Client: What is the target?

Consultant: It is bacterial 6-carboxy-5,6,7,8-tetrahydropterin synthase, and the binder is an antibody Fv.

Client: The target sequence is: MFRVTVTKSFSAAHALKIGGKCEDLHGHNFKVDVTVEGRKLSPEGLLIDFRDLKKWTVEVLDELDHKYLNELAPFSGDCATSERVARFIFESLAARMKGHAARIAEVTVWESDNARVSYTGETR

The starting Fv is: VH: EVKLEESGGGLVQPGRSMKLSCVASGFIVSLYGMNWVRQSPEKGLEWIAQITASFLGSETYYSDSVKGRFTISRDDSKSSVYLQMKNLRSEDMGIYYCTWDGSPGKNWGQGTSVTVSS VL: DVVMTQTPLSLPVSLGDQASISCRSSQSLLLAKGFNLLHWYLQKPGQSPKLLIHRASNRESGVPDRFSGSGSGTDFTLKISRVEAEDLGVYFCSQSLQKPPTFGGGTKLELK

Co-folded model of the target and the binder:
């Protein structure tokens, strides 16, 4: 099993829950690790073209970059927690990768150097 | 380009049922929440129902005026969101819009008209 | 529910006039310093509402700079510095701080 990871970042604001409501606004530089896995290599010996994976990742992150995340349609006015952001990125990339031999395995979103959330999809 | 297109409106008698449809294109529907908003002369713009993105569990929320009578649902394979309206009342009359679920809702359909009359 | 009150209900103008529309909320719409969850829509005749200003003062892409939003907390204003024919229609404010989201009753901008 091969795994390929690309790292990109974006800057955005989101509000955190206080007492069950999204009240405190915070800005972050989010670091995002996208990992793709698979067993089959291309004739050139590649699991996936890094250029394609980087391009798709940038396209997804551009929807979030320089935004107030809680107001974006994917989050429906709810708290755009790092968990939900990681899921959104994962599912967006999975949809772009339909029909590809490799699959998205994990998305990690870092709120800071010391705090991260990873999402690996539903079971399996 | 994002497009939302409502259908299913028309004339209906009080107490009867009607189902509205919203077909979406230009985006991956499963990644986004959707709303129904109605517009009437008496009450203006009124939020009615919300369904969250499928990756967030497709949770549903309703205004108190329709809770128990209306059901919002989605079928991502058809890029569609629905509003099943039961036990229609005269106060349900108006133009129904589907919108991208967001605050604020950026994209609105053109609307479908619901007339409740005996 | 948060009640949104707009004034005036009808605003007759001549082209080139300045126009000012007020929106007042029954509760503060201030989420954080500089972040008011108050939005403005324009509905032209025969069309659905379109987002014009988000978060009190931020113009949507393609919205002319003759539109400006201001205010904080419970009192908000939309101004049009020079009304053009394409600006005619009904203006709505809305809030997204508390569920359910609610809308003002509208202000019809129309020719004298």
């Amino acid at each position: 099993m091969f795994r390929v990871t690309v790292t990109k970042s974006f800057s955005a604001a989101h509000a955190l829950k206080i007492g069950g409501k999204c009240e405190d606004l915070h800005g972050h530089n989010f670091k995002v690790d996208v990992t793709v896995e698979g067993r089959k290599l291309s004739p050139e010996g590649l699991l996936i073209d890094f250029r394609d994976l980087k391009k798709w990742t940038v396209e997804v992150l551009d929807e979030l970059d320089h935004k107030y995340l809680n107001e974006l349609a994917p989050f429906s006015g709810d708290c755009a927690t790092s968990e939900r952001v990681a899921r959104f990125i994962f599912e967006s990339l999975a949809a772009r990768m339909k029909g590809h031999a490799a699959r998205i395995a994990e998305v990690t979103v870092w709120e800071s150097d010391n705090a991260r959330v990873s999402y690996t999809g539903e079971t399996r | 380009e994002v497009k939302l297109e409502e259908s299913g409106g028309g004339l209906v008698q009080p107490g009867r049922s009607m189902k509205l449809s919203c077909v979406a294109s230009g985006f991956i529907v499963s990644l986004y929440g959707m709303n129904w908003v109605r517009q009437s002369p008496e009450k203006g713009l009124e939020w009615i129902a919300q369904i969250t993105a499928s990756f967030l569990g497709s949770e549903t929320y309703y205004s108190d005026s329709v809770k128990g009578r209306f059901t919002i649902s989605r079928d991502d394979s058809k890029s569609s969101v629905y509003l099943q309206m039961k036990n229609l009342r005269s106060e349900d009359m108006g133009i129904y819009y589907c919108t991208w679920d967001g605050s604020p809702g950026k994209n609105w359909g053109q609307g479908t008209s619901v007339t409740v009359s005996s | 529910d948060v009640v949104m009150t707009q004034t005036p209900l009808s605003l007759p103008v001549s082209l080139g006039d300045q126009a000012s529309i007020s929106c007042r909320s029954s509760q503060s719409l201030l989420l954080a310093k500089g972040f008011n969850l108050l939005h403005w829509y324009l509905q032209k005749p025969g069309q659905s509402p379109k987002l014009l200003i988000h978060r009190a003062s931020n113009r949507e892409s393609g919205v002319p700079d003759r539109f400006s939003g201001s205010g904080s907390g419970t009192d908000f204003t939309l101004k049009i510095s020079r009304v053009e024919a394409e600006d005619l229609g009904v203006y709505f404010c809305s809030q997204s701080l508390q569920k359910p989201p609610t809308f003002g009753g509208g202000t019809k901008l129309e020719l004298k």

Where does it sit?

Consultant: Mainly against the target's helices and loops from E63 to A95, and beside a strand around L25. Binder residues carry HC or LC for heavy or light chain, numbered sequentially along each; unprefixed residues are the target's. Every structure and binding effect here is a computational judgment from a predicted interface, not a measurement. Each round is compared with the reference, the best design so far.

Client: Does HC G33->R + HC S103->N disrupt association?

Consultant: Yes, association is predicted to be severely disrupted. In the reference, HC G33 in CDR-H1 and HC S103 in CDR-H3 form backbone-to-backbone hydrogen bonds with A73 and E71, respectively. The variant cannot be placed reliably. Such close approaches may leave little room for larger side chains, but either substitution could be responsible.

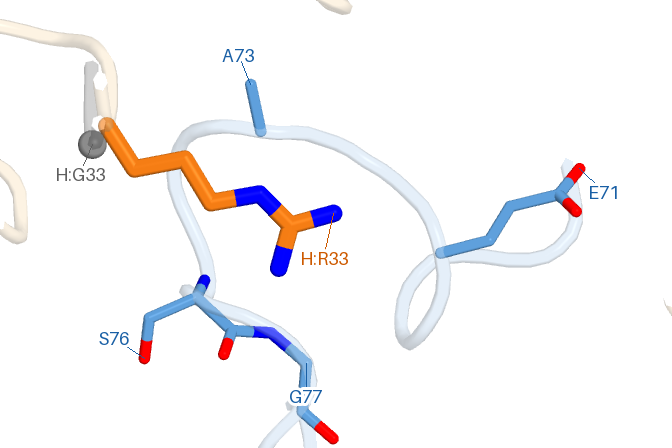
HC G33->R near target E71, A73, S76 and G77, with the old side chain gray, the new one orange and target residues blue. Each close-up shows one of several predicted models, with close polar atoms joined by dashes; a bond that most other predictions lack is treated as absent in the text.

Client: Is HC F55->P a gain-of-affinity substitution?

Consultant: No, predicted affinity falls sharply. HC F55 in CDR-H2 rests against P74, R87 and F88, and its backbone hydrogen-bonds to R87. With proline, no dependable complex emerges. Proline removes the aromatic surface and constrains the backbone, and both may matter.

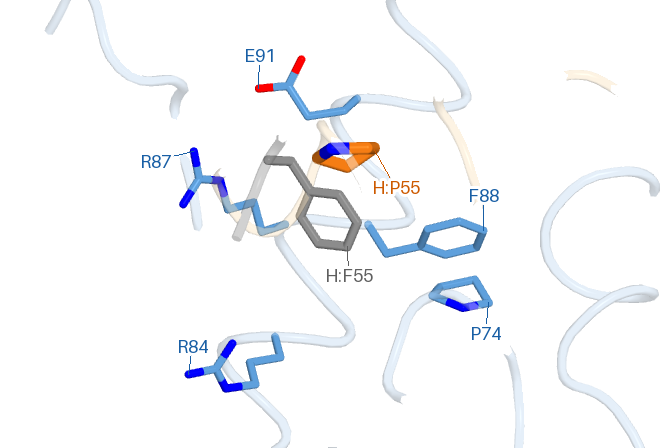
HC F55->P with target P74, R84, R87, F88 and E91.

Client: What is the impact of LC F35->G on binding strength?

Consultant: Predicted binding strength decreases greatly. LC F35 in CDR-L1 lies against L25 and Y68, hydrophobic partners well suited to a phenyl ring. The glycine variant has no trustworthy placement, presumably because it empties that space and loosens the loop.

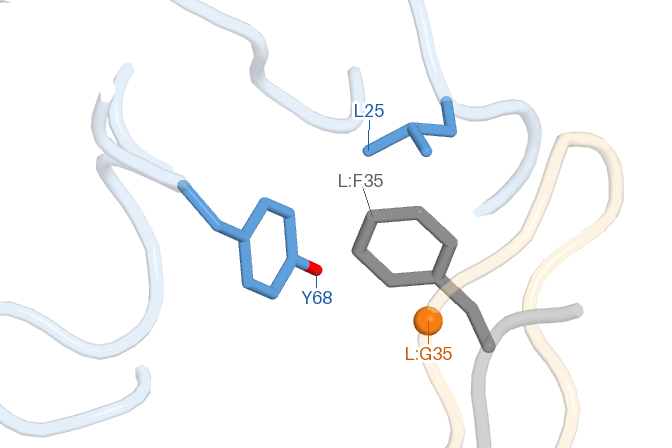
LC F35->G beside target L25 and Y68.

Client: Is HC F55->W a gain, a loss or neutral?

Consultant: A predicted gain, and it becomes the reference. Tryptophan keeps contact with P74, R87 and F88 and also reaches F75, R84 and E91, although the backbone hydrogen bond to R87 is not evident here. Its broader ring plausibly covers more of the aromatic residues and long charged side chains. Elsewhere, HC T52 meets S76 and LC H54 hydrogen-bonds to E71, while HC L31 loses F88.

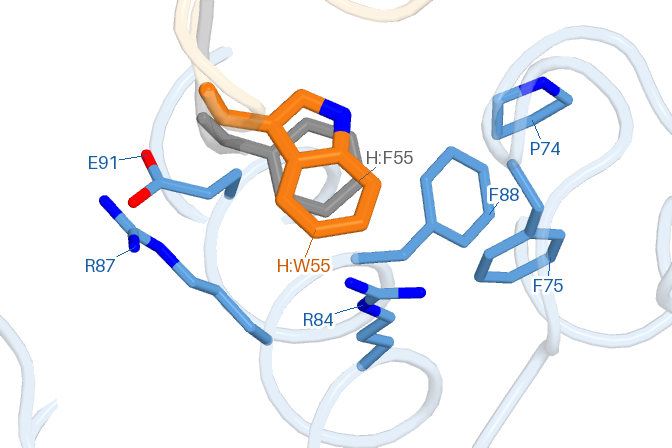
HC F55->W among target P74, F75, R84, R87, F88 and E91.

Client: Does HC Y32->W disrupt association?

Consultant: Yes, heavily, according to the prediction. HC Y32 in CDR-H1 hydrogen-bonds to E63 and sits against A73 and P74. Tryptophan leaves the binding arrangement uncertain. It is bulkier and lacks tyrosine's hydroxyl, so it probably cannot reproduce that fit.

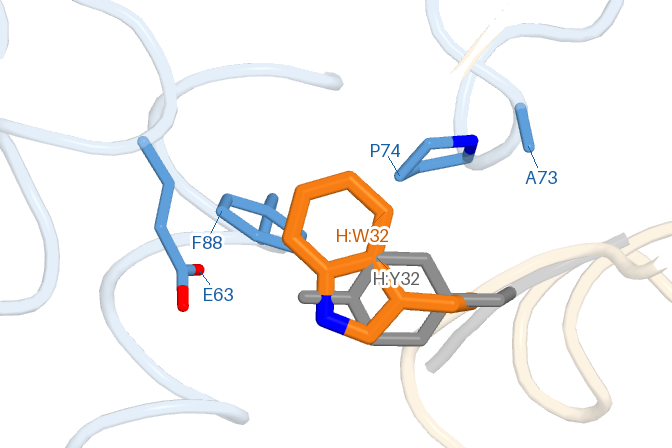
HC Y32->W with target E63, A73, P74 and F88.

Client: Does HC G33->F improve affinity?

Consultant: No, it reduces predicted affinity. The backbone bond to A73 survives, and the ring adds contact with A73, P74, F75 and S76. However, HC T52 loses S76, HC W55 loses P74, and HC Q50 trades its hydrogen bond to the S76 backbone for one to the side chain. The ring seems to gain its contacts by crowding its neighbors.

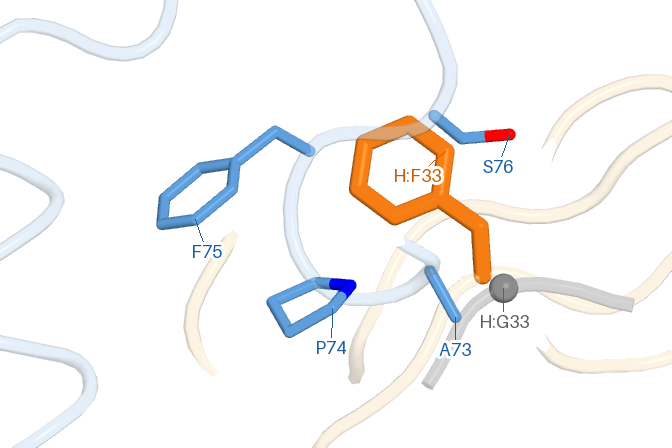
HC G33->F against target A73, P74, F75 and S76.

Client: How does LC L31->F affect binding strength?

Consultant: Modelled binding strength drops steeply. Leucine at this CDR-L1 position touches Y68; phenylalanine keeps that and adds A15 and C22. LC R55 also gains contact with E71, but LC L37 loses Y68 and HC Q50 loses its bond to the S76 backbone. The bulkier ring may shift the Fv, though these contacts do not fully explain so large a drop.

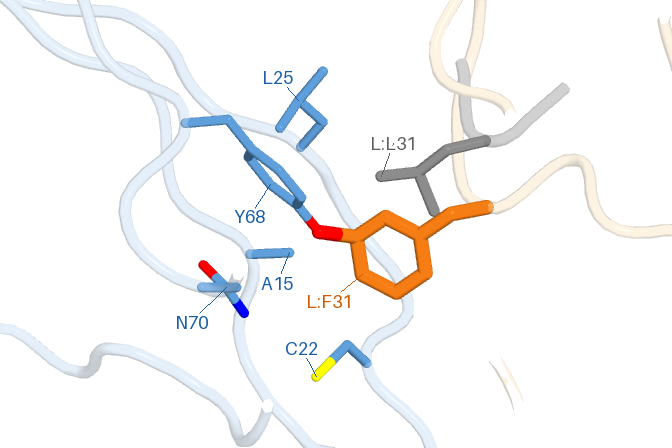
LC L31->F near target A15, C22, L25, Y68 and N70.

Client: How would you label HC Y32->W + HC W100->F?

Consultant: A large predicted loss. HC W100 in CDR-H3 only grazes A73 in the reference, whereas HC Y32 supplies the bond to E63. The variant yields no reliable complex. HC Y32->W does that alone, so phenylalanine offers no rescue, and its own effect remains unknown.

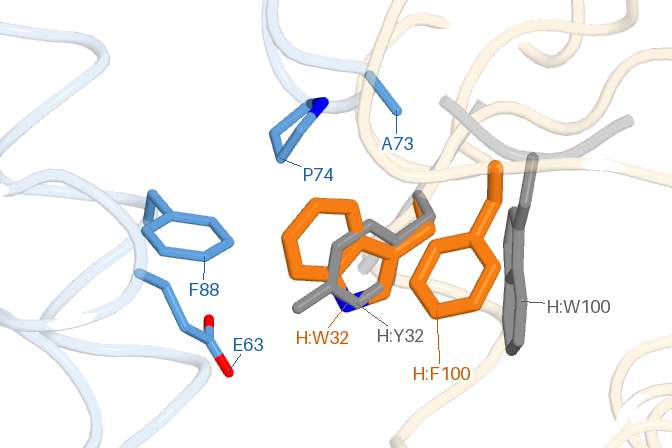
HC Y32->W + HC W100->F, with target E63, A73, P74 and F88.

Client: Does HC D101->G + LC L97->R disrupt association?

Consultant: No, association is predicted to be promoted, and this becomes the reference, retaining HC W55. In CDR-H3, the aspartate only brushes A73, and glycine lightly touches E71 and A73. In CDR-L3, the leucine has no consistent target contact, while arginine just reaches E23. LC L31 also gains contact with E23. Removing a negative charge and adding a positive one may suit these glutamates, but no new salt bridge appears, and neither substitution can be credited alone.

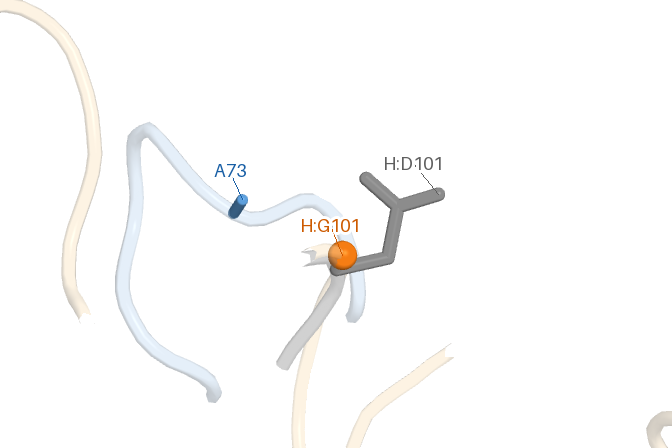
HC D101->G beside target A73.

Client: Is LC Q98->H a gain-of-affinity substitution?

Consultant: No, predicted affinity is essentially unchanged, so the reference stands. This CDR-L3 glutamine skims K21, and histidine makes no lasting target contact. That marginal touch apparently contributes little.

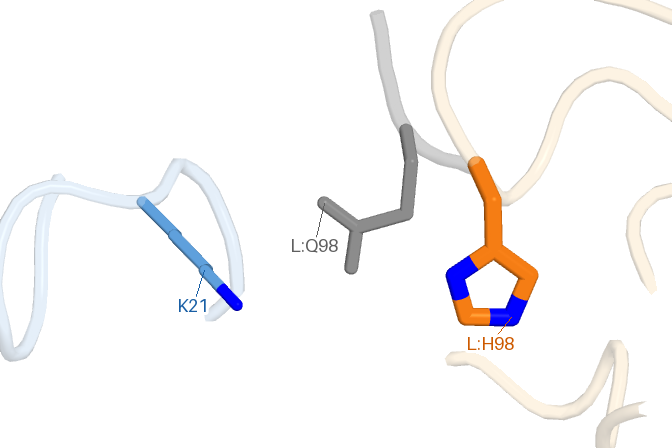
LC Q98->H near target K21.

Client: What does LC L37->K do to binding strength?

Consultant: Computed binding strength decreases. Both side chains contact Y68 from CDR-L1, but with lysine, LC H54 loses its hydrogen bond and packing with E71. Although a positive charge might seem attractive near a glutamate, here it appears to disturb an existing interaction.

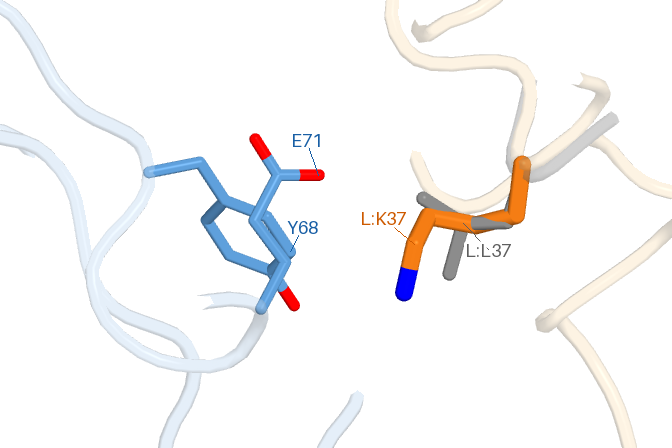
LC L37->K with target Y68 and E71.

Client: Gain, loss or neutral for HC Y32->F + LC H54->L?

Consultant: A predicted loss. HC Y32 now contacts E63, A73, P74 and F88; phenylalanine keeps only A73 and P74 and cannot hydrogen-bond to E63. At the framework position LC 54, leucine still touches E71 but loses histidine's hydrogen bond. HC Q50 gains a bond to S76, evidently without compensating. Both substitutions deprive a glutamate of a polar partner, and their shares cannot be separated.

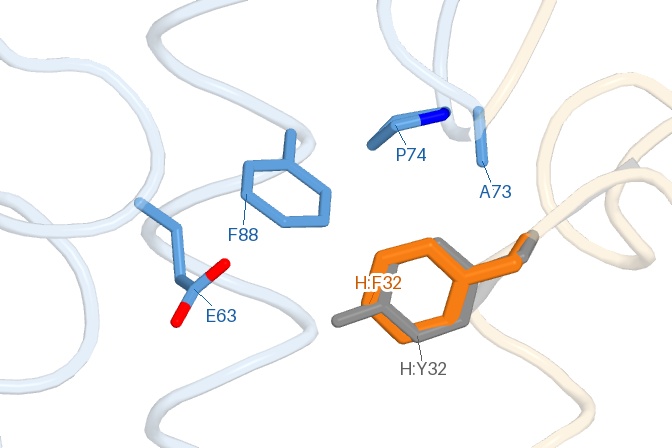
HC Y32->F with target E63, A73, P74 and F88.

Client: Does HC G102->L disrupt association?

Consultant: No, predicted association is about the same, and glycine stays. This CDR-H3 glycine lies at the fringe of E71, L72 and A73, while leucine settles against E71. There seems to be room, but a hydrophobic group probably gains little against a glutamate.

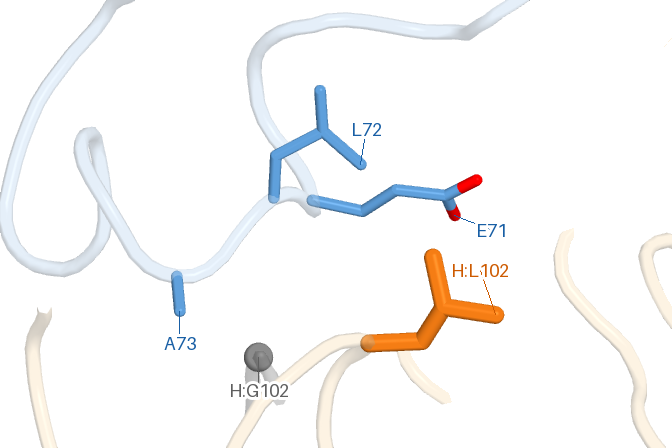
HC G102->L near target E71, L72 and A73.

Client: Does HC S103->G + LC A56->V raise affinity?

Consultant: No, expected affinity hardly moves, and neither is kept. HC S103 only grazes E71 in this reference, as does glycine. Neither alanine nor valine at LC 56, in CDR-L2, consistently reaches the target, which fits the neutral result.

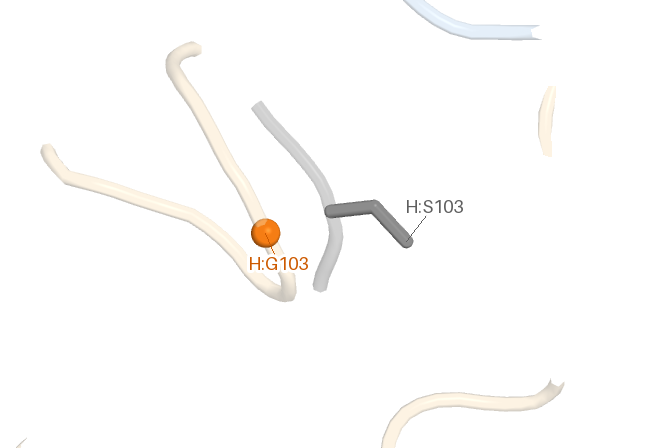
HC S103->G, with no target residue close enough to be drawn.

Client: What is the impact of HC Y32->R?

Consultant: Predicted binding strength decreases drastically. Tyrosine bonds to E63 while its ring meets A73, P74 and F88; with arginine, no convincing arrangement is found. Arginine could in principle pair with E63, but a flexible, charged chain is probably a poor replacement for the ring.

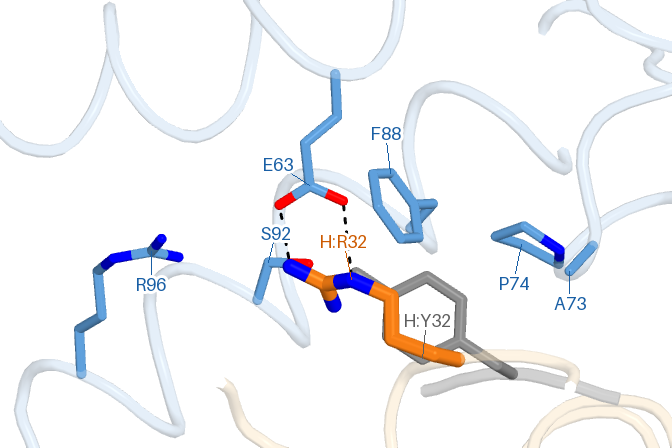
HC Y32->R with target E63, A73, P74, F88, S92 and R96.

Client: Which design is best overall?

Consultant: The one carrying HC F55->W + HC D101->G + LC L97->R. It is predicted to bind far better than the start, with a confidently modelled interface.

Its sequence is: VH: EVKLEESGGGLVQPGRSMKLSCVASGFIVSLYGMNWVRQSPEKGLEWIAQITASWLGSETYYSDSVKGRFTISRDDSKSSVYLQMKNLRSEDMGIYYCTWGGSPGKNWGQGTSVTVSS VL: DVVMTQTPLSLPVSLGDQASISCRSSQSLLLAKGFNLLHWYLQKPGQSPKLLIHRASNRESGVPDRFSGSGSGTDFTLKISRVEAEDLGVYFCSQSRQKPPTFGGGTKLELK

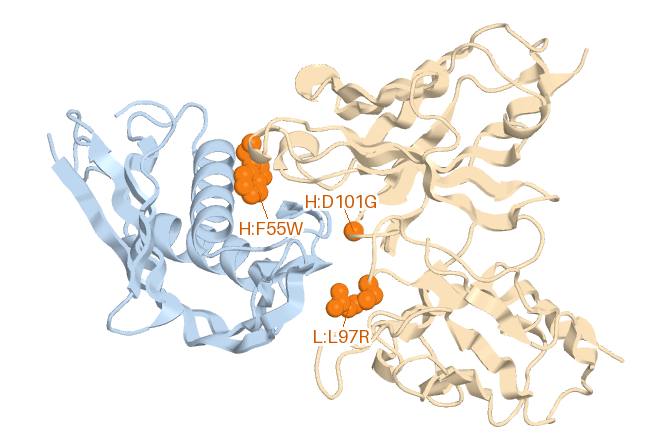
The final complex, with the target pale blue, the binder pale orange and side chains that differ from the start as orange spheres.

Client: What does this target want from a binder?

Consultant: The predictions favor a broad aromatic at HC 55, with tryptophan covering P74, F75, R84, R87, F88 and E91, and tyrosine at HC 32, combining ring contacts with a hydrogen bond to E63. They favor glycine at HC 33, where the backbone meets A73.

Around L25 and Y68, they favor phenylalanine at LC 35 and leucines at LC 31 and LC 37. E71 is served by a hydrogen bond from LC H54 and a salt bridge from LC R55. HC G101 and LC R97 are favored as a pair, while the substitutions tried at HC 102 and LC 98, and jointly at HC 103 and LC 56, make little predicted difference.

The predictions argue against stripping aromatics from HC 55 or LC 35, replacing HC Y32, adding bulk at HC 33 or LC 31, and putting lysine at LC 37. Extra contacts appear to help only when the surrounding fit can accommodate them.